# Mutations of an antibody Fv at the surface of HPr

The surface covered by the antibody on the bacterial phosphocarrier protein HPr comprised two helical stretches and their neighbouring loops, where leucine, methionine and alanine side chains lay among polar and charged ones. All structures and binding outcomes described here came from prediction, and none was measured.

Target sequence: MPTHKAVVTASVGLHARPAAVFVRAVTDTGLPVTIAKAGISGVDARSLLQVMAADFHHGCEVELGVNETALNGPASHQEAREALKDLAGLLESQGAP

Starting Fv: VH: QVQLQESGPGLVKPSETLSLTCTVSGFSLSDDFWHWVRQAPGKGLEWLGVIVYNGETNYNTPFTSRLTISVDTSKNQFSLKLSSVTAADTAVYYCARTSFDDNTHWGQGTLVTVSS VL: EIVLTQSPDFQSVTPKEKVTITCRASQSVSKKLHWYQQKPDQSPKLLIKHADELVSGIPSRFSGSGSGTDFTLTINSLEAEDAATYYCQQFKKAKATFGQGTKLEIK

Backbone model:
């Protein structure tokens, strides 16, 4: 199962505009991306309401993932790994001054 | 400028379905959060639910079995259906927008009376 | 479910005095709390967002404070047009609830 760790850097956390930007980027991948933190099973990162309800605060370490059942062979695994890396970069860029 | 306008029947019979439409001008429904809120005469505000442009909804818990909020992006409208109404559902119904910057816009409200 | 309890329910106030309205949440909402003003026969108007951010165009005599479970709306030097009902609203779990309201009247 492809996964990638990231840190939420937006000062408000994954709420409001930072959450909307992230969820739109997830939707654009076409992949069923999940986002999780310690003590929480992955929530559907395509859902703005679920992402906000899970309350990923500033400084929160998260794990992005794509379920193996959505993947078909090595090329799709590589596509998922690259997408998760790009999404992690997005989360880590939202705190830049 | 953003304007929201509620429309629908002002009188609904008990056990029937209350149906309202909010028409939005000045903004596209393709963004933001779109709410229904009601206020019984002389009472406080009661949040009913929200729809996001992609069709995701959250409903206030007492209403989950009776409430449907839907969106029609081609008409720039979102709608409320509340089934099995009683006199307790008599209220002024507001539609409202919350932007991603948490600014809000409200309709003027429409009174719906549930009576035989 | 998160319940918001406001205090007081009603207050009669002299112009130019300071008014304080409190809102207590049944569980932490961090800073996900808004304050609204509603005048008779009008739609609610947002005054304060995120517990303490004054909305553009709202007079500076309004301020908010708090985080977690205890929040305060303050009107410094009350004016006659501030007679209204005030509501707090939380939105922590992508669901909203309102407090029961606080009605202010001018003596």
């Amino acid at each position: 199962m492809p996964t990638h760790k990231a840190v939420v850097t937006a000062s408000v956390g994954l709420h409001a505009r930072p959450a909307a930007v992230f969820v739109r980027a997830v939707t654009d991948t076409g992949l069923p991306v999940t986002i999780a933190k310690a003590g929480i099973s992955g929530v559907d990162a395509r859902s703005l309401l679920q992402v906000m309800a899970a309350d990923f605060h500033h400084g929160c370490e998260v794990e992005l993932g794509v379920n193996e059942t959505a993947l078909n062979g090595p090329a799709s695994h590589q596509e998922a790994r690259e997408a998760l890396k790009d999404l992690a970069g997005l989360l880590e860029s939202q705190g830049a001054p | 400028q953003v304007q929201l306008q509620e429309s629908g029947p002002g009188l609904v019979k008990p056990s029937e379905t209350l149906s309202l439409t909010c028409t939005v001008s000045g903004f596209s429904l393709s963004d933001d959060f779109w709410h229904w809120v009601r206020q019984a005469p002389g009472k406080g505000l009661e949040w009913l639910g929200v729809i996001v442009y992609n069709g995701e909804t959250n409903y206030n818990t007492p209403f989950t079995s009776r409430l449907t909020i839907s969106v029609d992006t081609s008409k720039n409208q979102f709608s409320l259906k509340l089934s099995s109404v009683t006199a307790a559902d008599t209220a002024v119904y507001y539609c409202a927008r919350t932007s991603f910057d948490d600014n809000t816009h409200w309709g003027q409200g429409t009174l719906v009376t549930v009576s035989s | 479910e998160i319940v918001l309890t406001q205090s007081p329910d009603f207050q009669s106030v002299t112009p130019k005095e300071k008014v304080t309205i409190t809102c207590r949440a049944s569980q932490s909402v961090s800073k996900k709390l808004h304050w609204y003003q509603q005048k008779p026969d009008q739609s609610p108007k947002l005054l304060i967002k995120h517990a303490d951010e004054l909305v553009s165009g709202i007079p500076s005599r309004f301020s908010g404070s708090g985080s977690g479970t205890d929040f305060t709306l303050t009107i410094n030097s009350l004016e006659a047009e501030d007679a209204a009902t005030y509501y707090c609203q939380q939105f922590k779990k992508a669901k909203a609830t309102f407090g029961q309201g606080t009605k202010l009247e001018i003596k």

Residues are numbered sequentially along each chain, and those without a heavy-chain or light-chain label belong to HPr. In the starting model, heavy-chain F33, V52, E56 and N58 and light-chain A94 surrounded target L49, while heavy-chain D31 formed a salt bridge with target R24. Each round was compared with its parent, the best design up to that point.

## Round 1: heavy-chain E56→Q

With E56→Q, the modelled complex seemed far more loosely bound. The parent's CDR-H2 glutamate hydrogen-bonded to S47 and the backbone of L48, and lay against S47 and L49. The variant could not be placed reliably, but because glutamine is similar in size, the lost negative charge probably mattered.

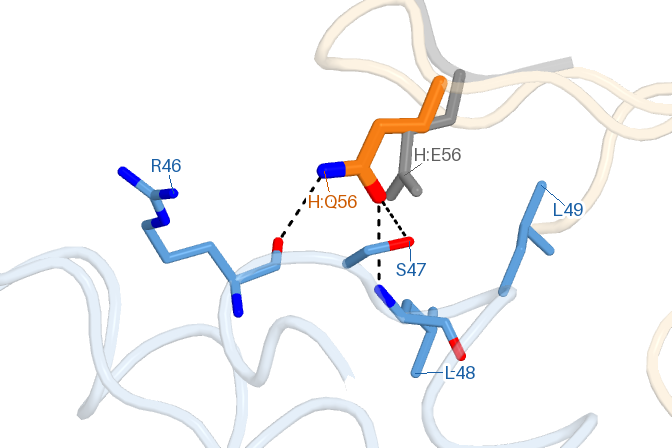
Heavy-chain E56→Q is shown with the old side chain in gray, the new one in orange, and target R46, S47, L48 and L49 in blue. In every panel, a dashed line is a polar contact in that particular model; the text counts only contacts that most of the models share.

## Round 2: heavy-chain E56→S

The prediction for E56→S was that binding fell sharply. Again, no dependable pose emerged. Serine can form hydrogen bonds, but it is uncharged and was presumably too short to reach S47 and the L48 backbone.

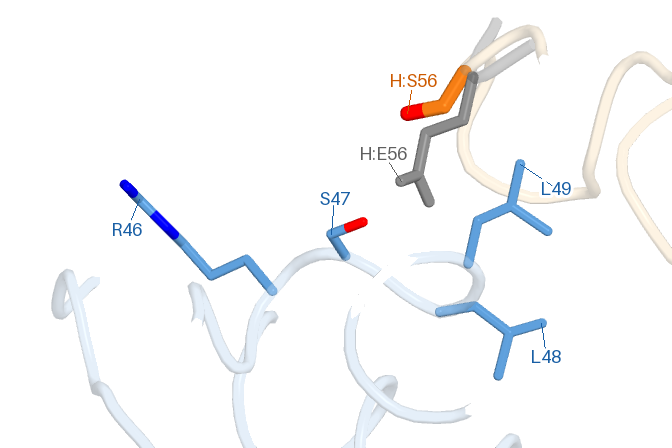
Heavy-chain E56→S is overlaid on the parent's pose beside target R46, S47, L48 and L49.

## Round 3: heavy-chain N58→V

After N58→V, the antibody was expected to bind more loosely. This CDR-H2 asparagine had rested against L49, and the variant's pose was uncertain. Valine might seem a natural partner for leucine, but its branched shape or lack of a polar amide may have suited the loop poorly.

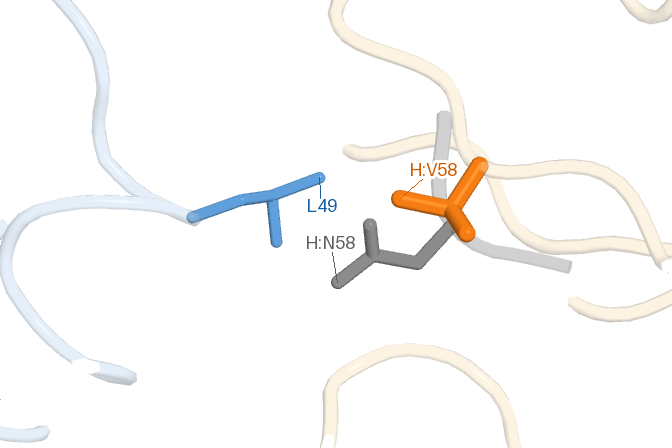
Heavy-chain N58→V is shown beside target L49.

## Round 4: light-chain A94→I

A94→I appeared detrimental to predicted binding. The small CDR-L3 alanine had touched L49. Isoleucine may have crowded that junction, although there was no trustworthy pose in which to check this.

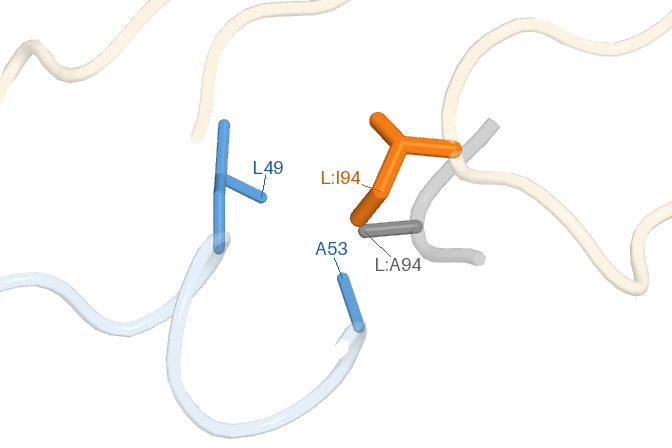
Light-chain A94→I is shown with target L49 and A53.

## Round 5: heavy-chain V52→A

With V52→A, the computed complex seemed less tightly bound. The CDR-H2 valine had made a hydrophobic contact with L49. The variant's placement was unresolved, but trimming the side chain plausibly left that leucine less well covered.

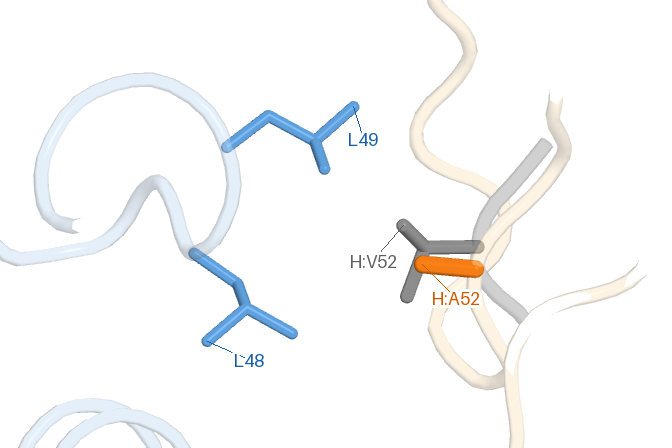
Heavy-chain V52→A is shown with target L48 and L49.

## Round 6: heavy-chain V52→P

For V52→P, predicted binding dropped steeply, and no reliable pose was obtained. Besides altering the surface offered to L49, proline restricts the backbone and removes its amide hydrogen, which could have distorted CDR-H2. The starting design remained the parent.

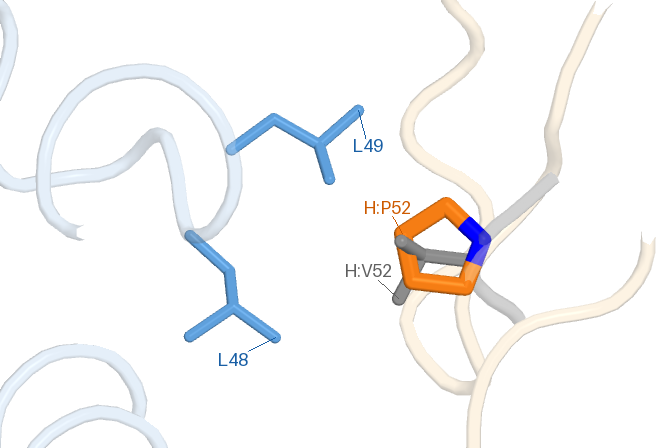
Heavy-chain V52→P is shown with target L48 and L49.

## Round 7: heavy-chain F100→L

After F100→L, the antibody was predicted to bind far more tightly, and the variant became the parent. The CDR-H3 phenylalanine had lain against A16, R17, A20 and L48. Leucine retained the contacts with R17 and A20, and its backbone formed a hydrogen bond with that of R17.

Elsewhere, heavy-chain F33 reached A16, heavy-chain D102 hydrogen-bonded to H15, and light-chain F91 also met H15, while light-chain A94 left L49. The smaller, still hydrophobic side chain may have allowed the loop to settle closer to HPr.

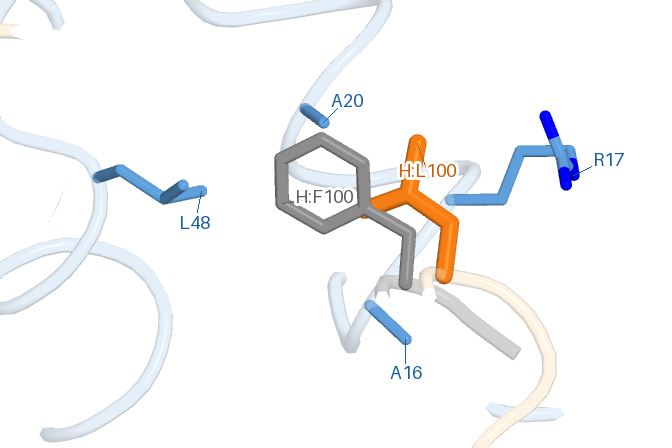
Heavy-chain F100→L is shown with target A16, R17, A20 and L48.

## Round 8: heavy-chain V52→I

V52→I appeared beneficial to modelled binding and was carried forward. Whereas valine had touched only L49, isoleucine also reached L48, and heavy-chain L100 gained contact with A16. Together with the alanine and proline results, this suggested a preference for a branched aliphatic side chain long enough to span the neighbouring leucines.

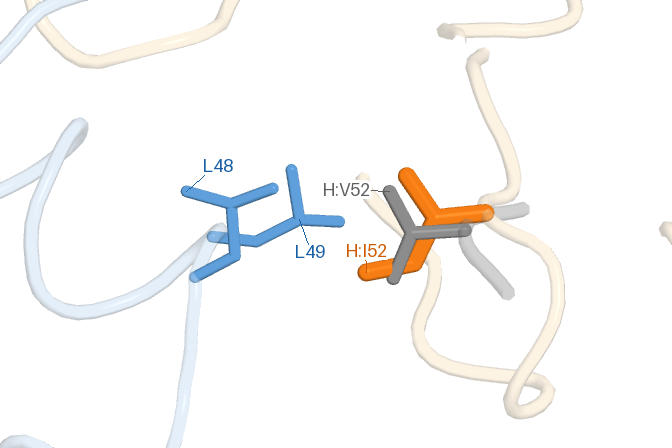
Heavy-chain V52→I is shown with target L48 and L49.

## Round 9: heavy-chain L100→A

With L100→A, the predicted complex seemed much more loosely bound. Leucine had covered A16, R17 and A20 while hydrogen-bonding to the R17 backbone; the variant had no dependable pose. If phenylalanine had been too bulky here, alanine was probably too small to fill the space.

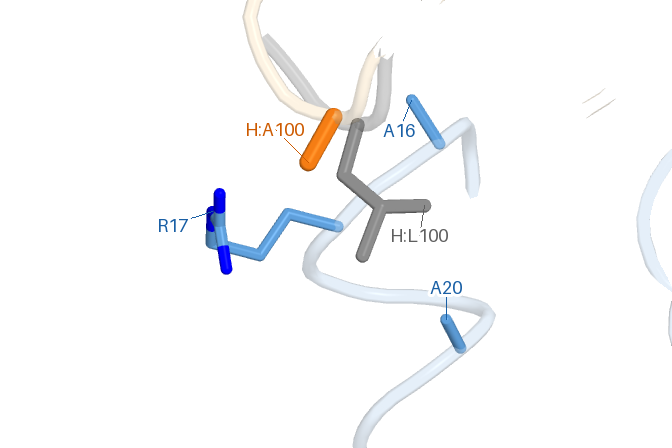
Heavy-chain L100→A is overlaid on the parent's pose beside target A16, R17 and A20.

## Round 10: heavy-chain E56→W

The computed call for E56→W was a large loss of binding. The variant could not be positioned with confidence. Bulky tryptophan cannot accept hydrogen bonds as a carboxylate does, so this result, like those for glutamine and serine, pointed to a need for glutamate beside S47 and the L48 backbone.

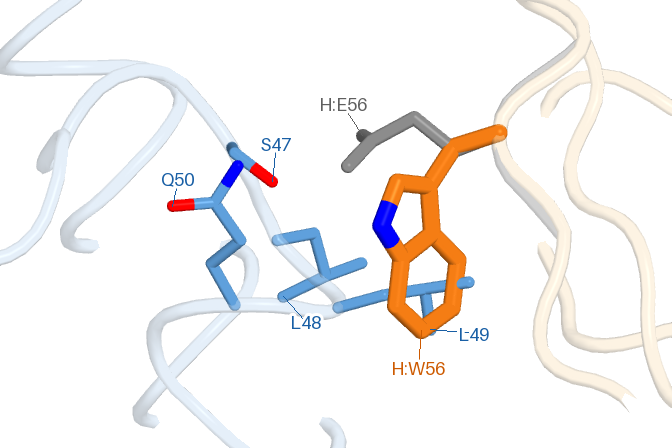
Heavy-chain E56→W is overlaid on the parent's pose beside target S47, L48, L49 and Q50.

## Round 11: light-chain S30→D

After S30→D, the antibody was expected to bind more tightly, and the mutation was kept. The CDR-L1 serine had made no consistent contact with HPr. Aspartate lay near target D55, where like charges would ordinarily repel, so the contacts did not explain the gain.

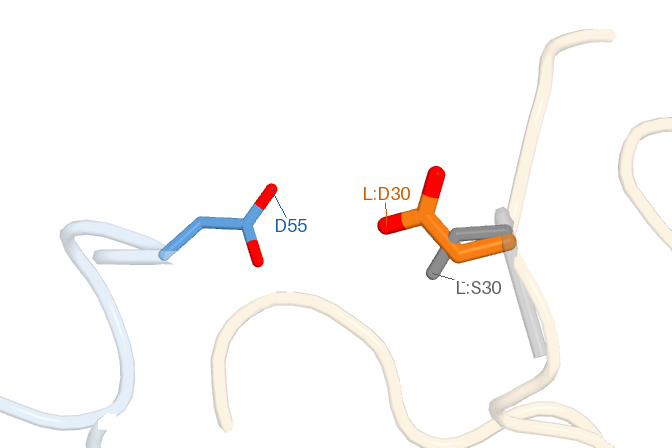
Light-chain S30→D is shown beside target D55.

## Round 12: light-chain K32→N

K32→N appeared inconsequential for predicted binding and was not retained. The CDR-L1 lysine had formed a salt bridge with D55, whereas asparagine only grazed V12 and H15. Light-chain F91 exchanged H15 for M52, and light-chain K92 no longer packed against D55. Light-chain D30 also ceased to sit near D55, so reduced repulsion may have offset the lost bridge.

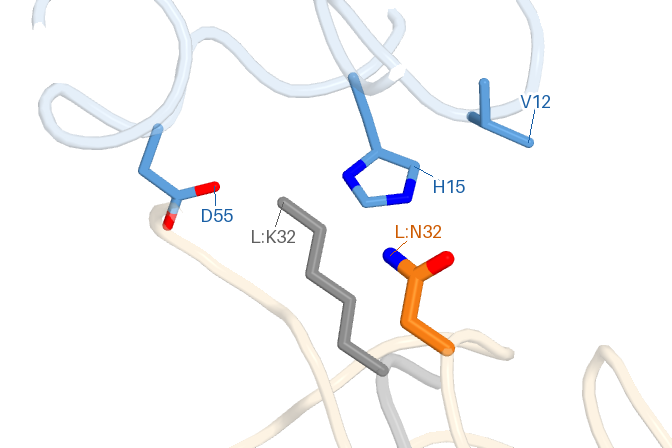
Light-chain K32→N is shown with target V12, H15 and D55.

## Round 13: heavy-chain S99→D

With S99→D, the modelled complex seemed about as tightly bound, and the parent stood. Neither side chain engaged HPr consistently from this CDR-H3 position. Heavy-chain L100 lost its contact with A20, apparently at little cost.

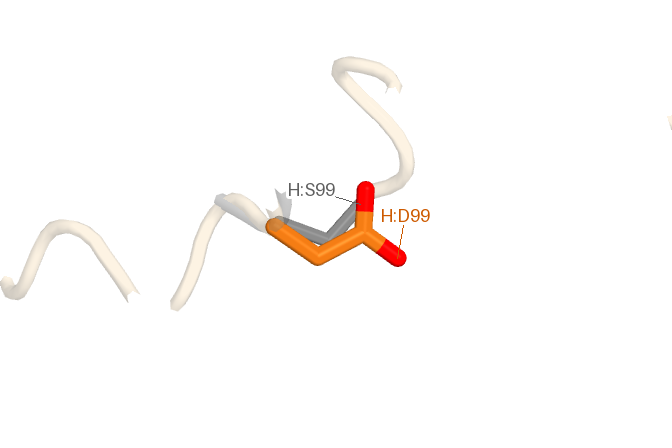
Heavy-chain S99→D is shown with no target residue near enough to be drawn.

## Round 14: heavy-chain D101→S

For D101→S, predicted binding was sharply down. The CDR-H3 aspartate had formed a salt bridge with R17, while serine found no lasting partner. The pose shifted, and heavy-chain L100 lost both its backbone hydrogen bond to R17 and its contact with A20. The charge pair therefore probably held the loop against this helix.

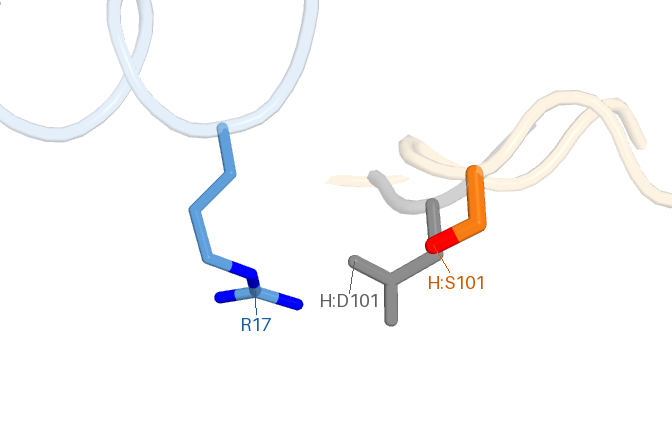
Heavy-chain D101→S is shown beside target R17.

## Round 15: heavy-chain D102→N

After D102→N, the antibody was predicted to bind far more loosely. The aspartate had lain against H15 and hydrogen-bonded to it, but asparagine merely brushed A16. Although light-chain K32 now touched H15, light-chain F91 lost that contact, heavy-chain F33 left A16, and heavy-chain L100 lost its backbone bond to R17. Because the shape changed so little, the carboxylate itself seemed to organise this region.

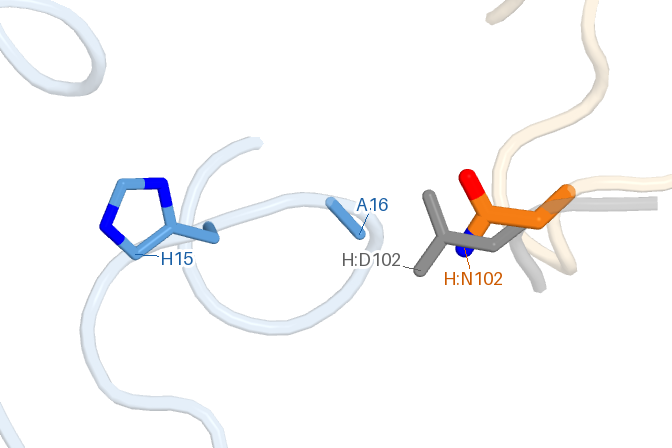
Heavy-chain D102→N is shown with target H15 and A16.

## Round 16: light-chain K93→G

K93→G appeared neutral for computed binding and was not adopted. The CDR-L3 lysine had rested on A53, whereas glycine only skimmed M52 and A53. Light-chain K32 traded its D55 salt bridge for contacts with V12 and H15, including a hydrogen bond to the V12 backbone. Light-chain F91 and A94 lost H15 and M52, respectively. These gains and losses may have roughly balanced.

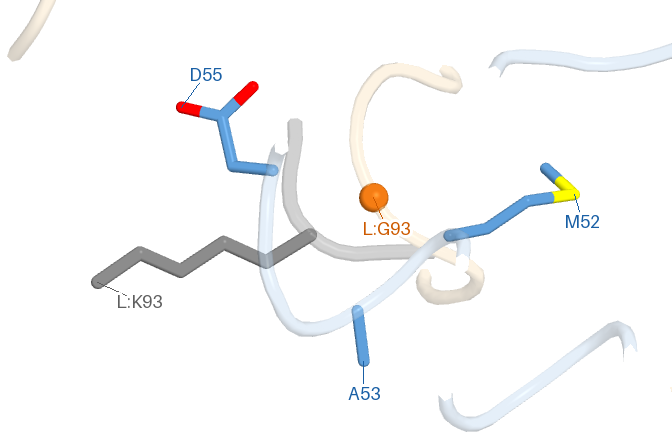
Light-chain K93→G is shown with target M52, A53 and D55.

## The design with heavy-chain V52→I and F100→L and light-chain S30→D

The best design of the series combined these three mutations and was predicted to bind far more tightly than the starting Fv, with a confidently modelled interface.

Final Fv: VH: QVQLQESGPGLVKPSETLSLTCTVSGFSLSDDFWHWVRQAPGKGLEWLGVIIYNGETNYNTPFTSRLTISVDTSKNQFSLKLSSVTAADTAVYYCARTSLDDNTHWGQGTLVTVSS VL: EIVLTQSPDFQSVTPKEKVTITCRASQSVDKKLHWYQQKPDQSPKLLIKHADELVSGIPSRFSGSGSGTDFTLTINSLEAEDAATYYCQQFKKAKATFGQGTKLEIK

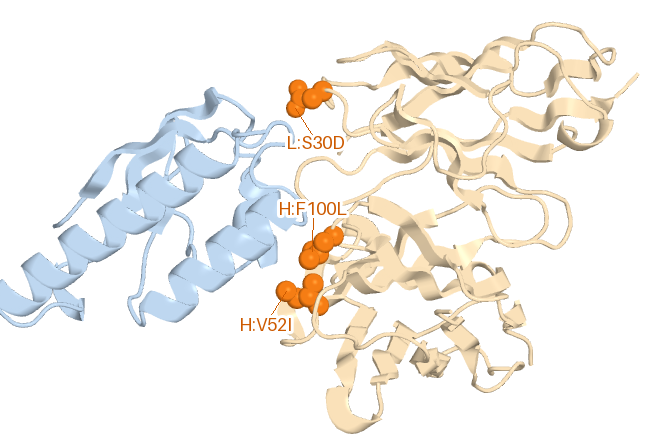
The whole final complex is shown with HPr in pale blue, the Fv in pale orange, and side chains that differ from the start as orange spheres.

The predictions favoured a binder that combined well-fitted aliphatic side chains with precisely placed carboxylates. Among the residues tried, leucine at heavy-chain 100 best suited target A16, R17 and A20, and isoleucine at heavy-chain 52 best suited target L48 and L49. Heavy-chain E56 was favoured against S47 and the L48 backbone, heavy-chain D101 against R17, and heavy-chain D102 against H15. Aspartate was also preferred at light-chain 30, for unclear reasons, while heavy-chain 99 and light-chain 32 and 93 each tolerated the one substitution tested.

The changes to avoid, according to the same predictions, were neutralising any of those heavy-chain carboxylates, placing phenylalanine or alanine at heavy-chain 100, and introducing proline at heavy-chain 52. Smaller but clear penalties followed alanine at heavy-chain 52, valine at heavy-chain 58 and isoleucine at light-chain 94, suggesting that around target L49 the fit of a side chain mattered more than hydrophobicity alone.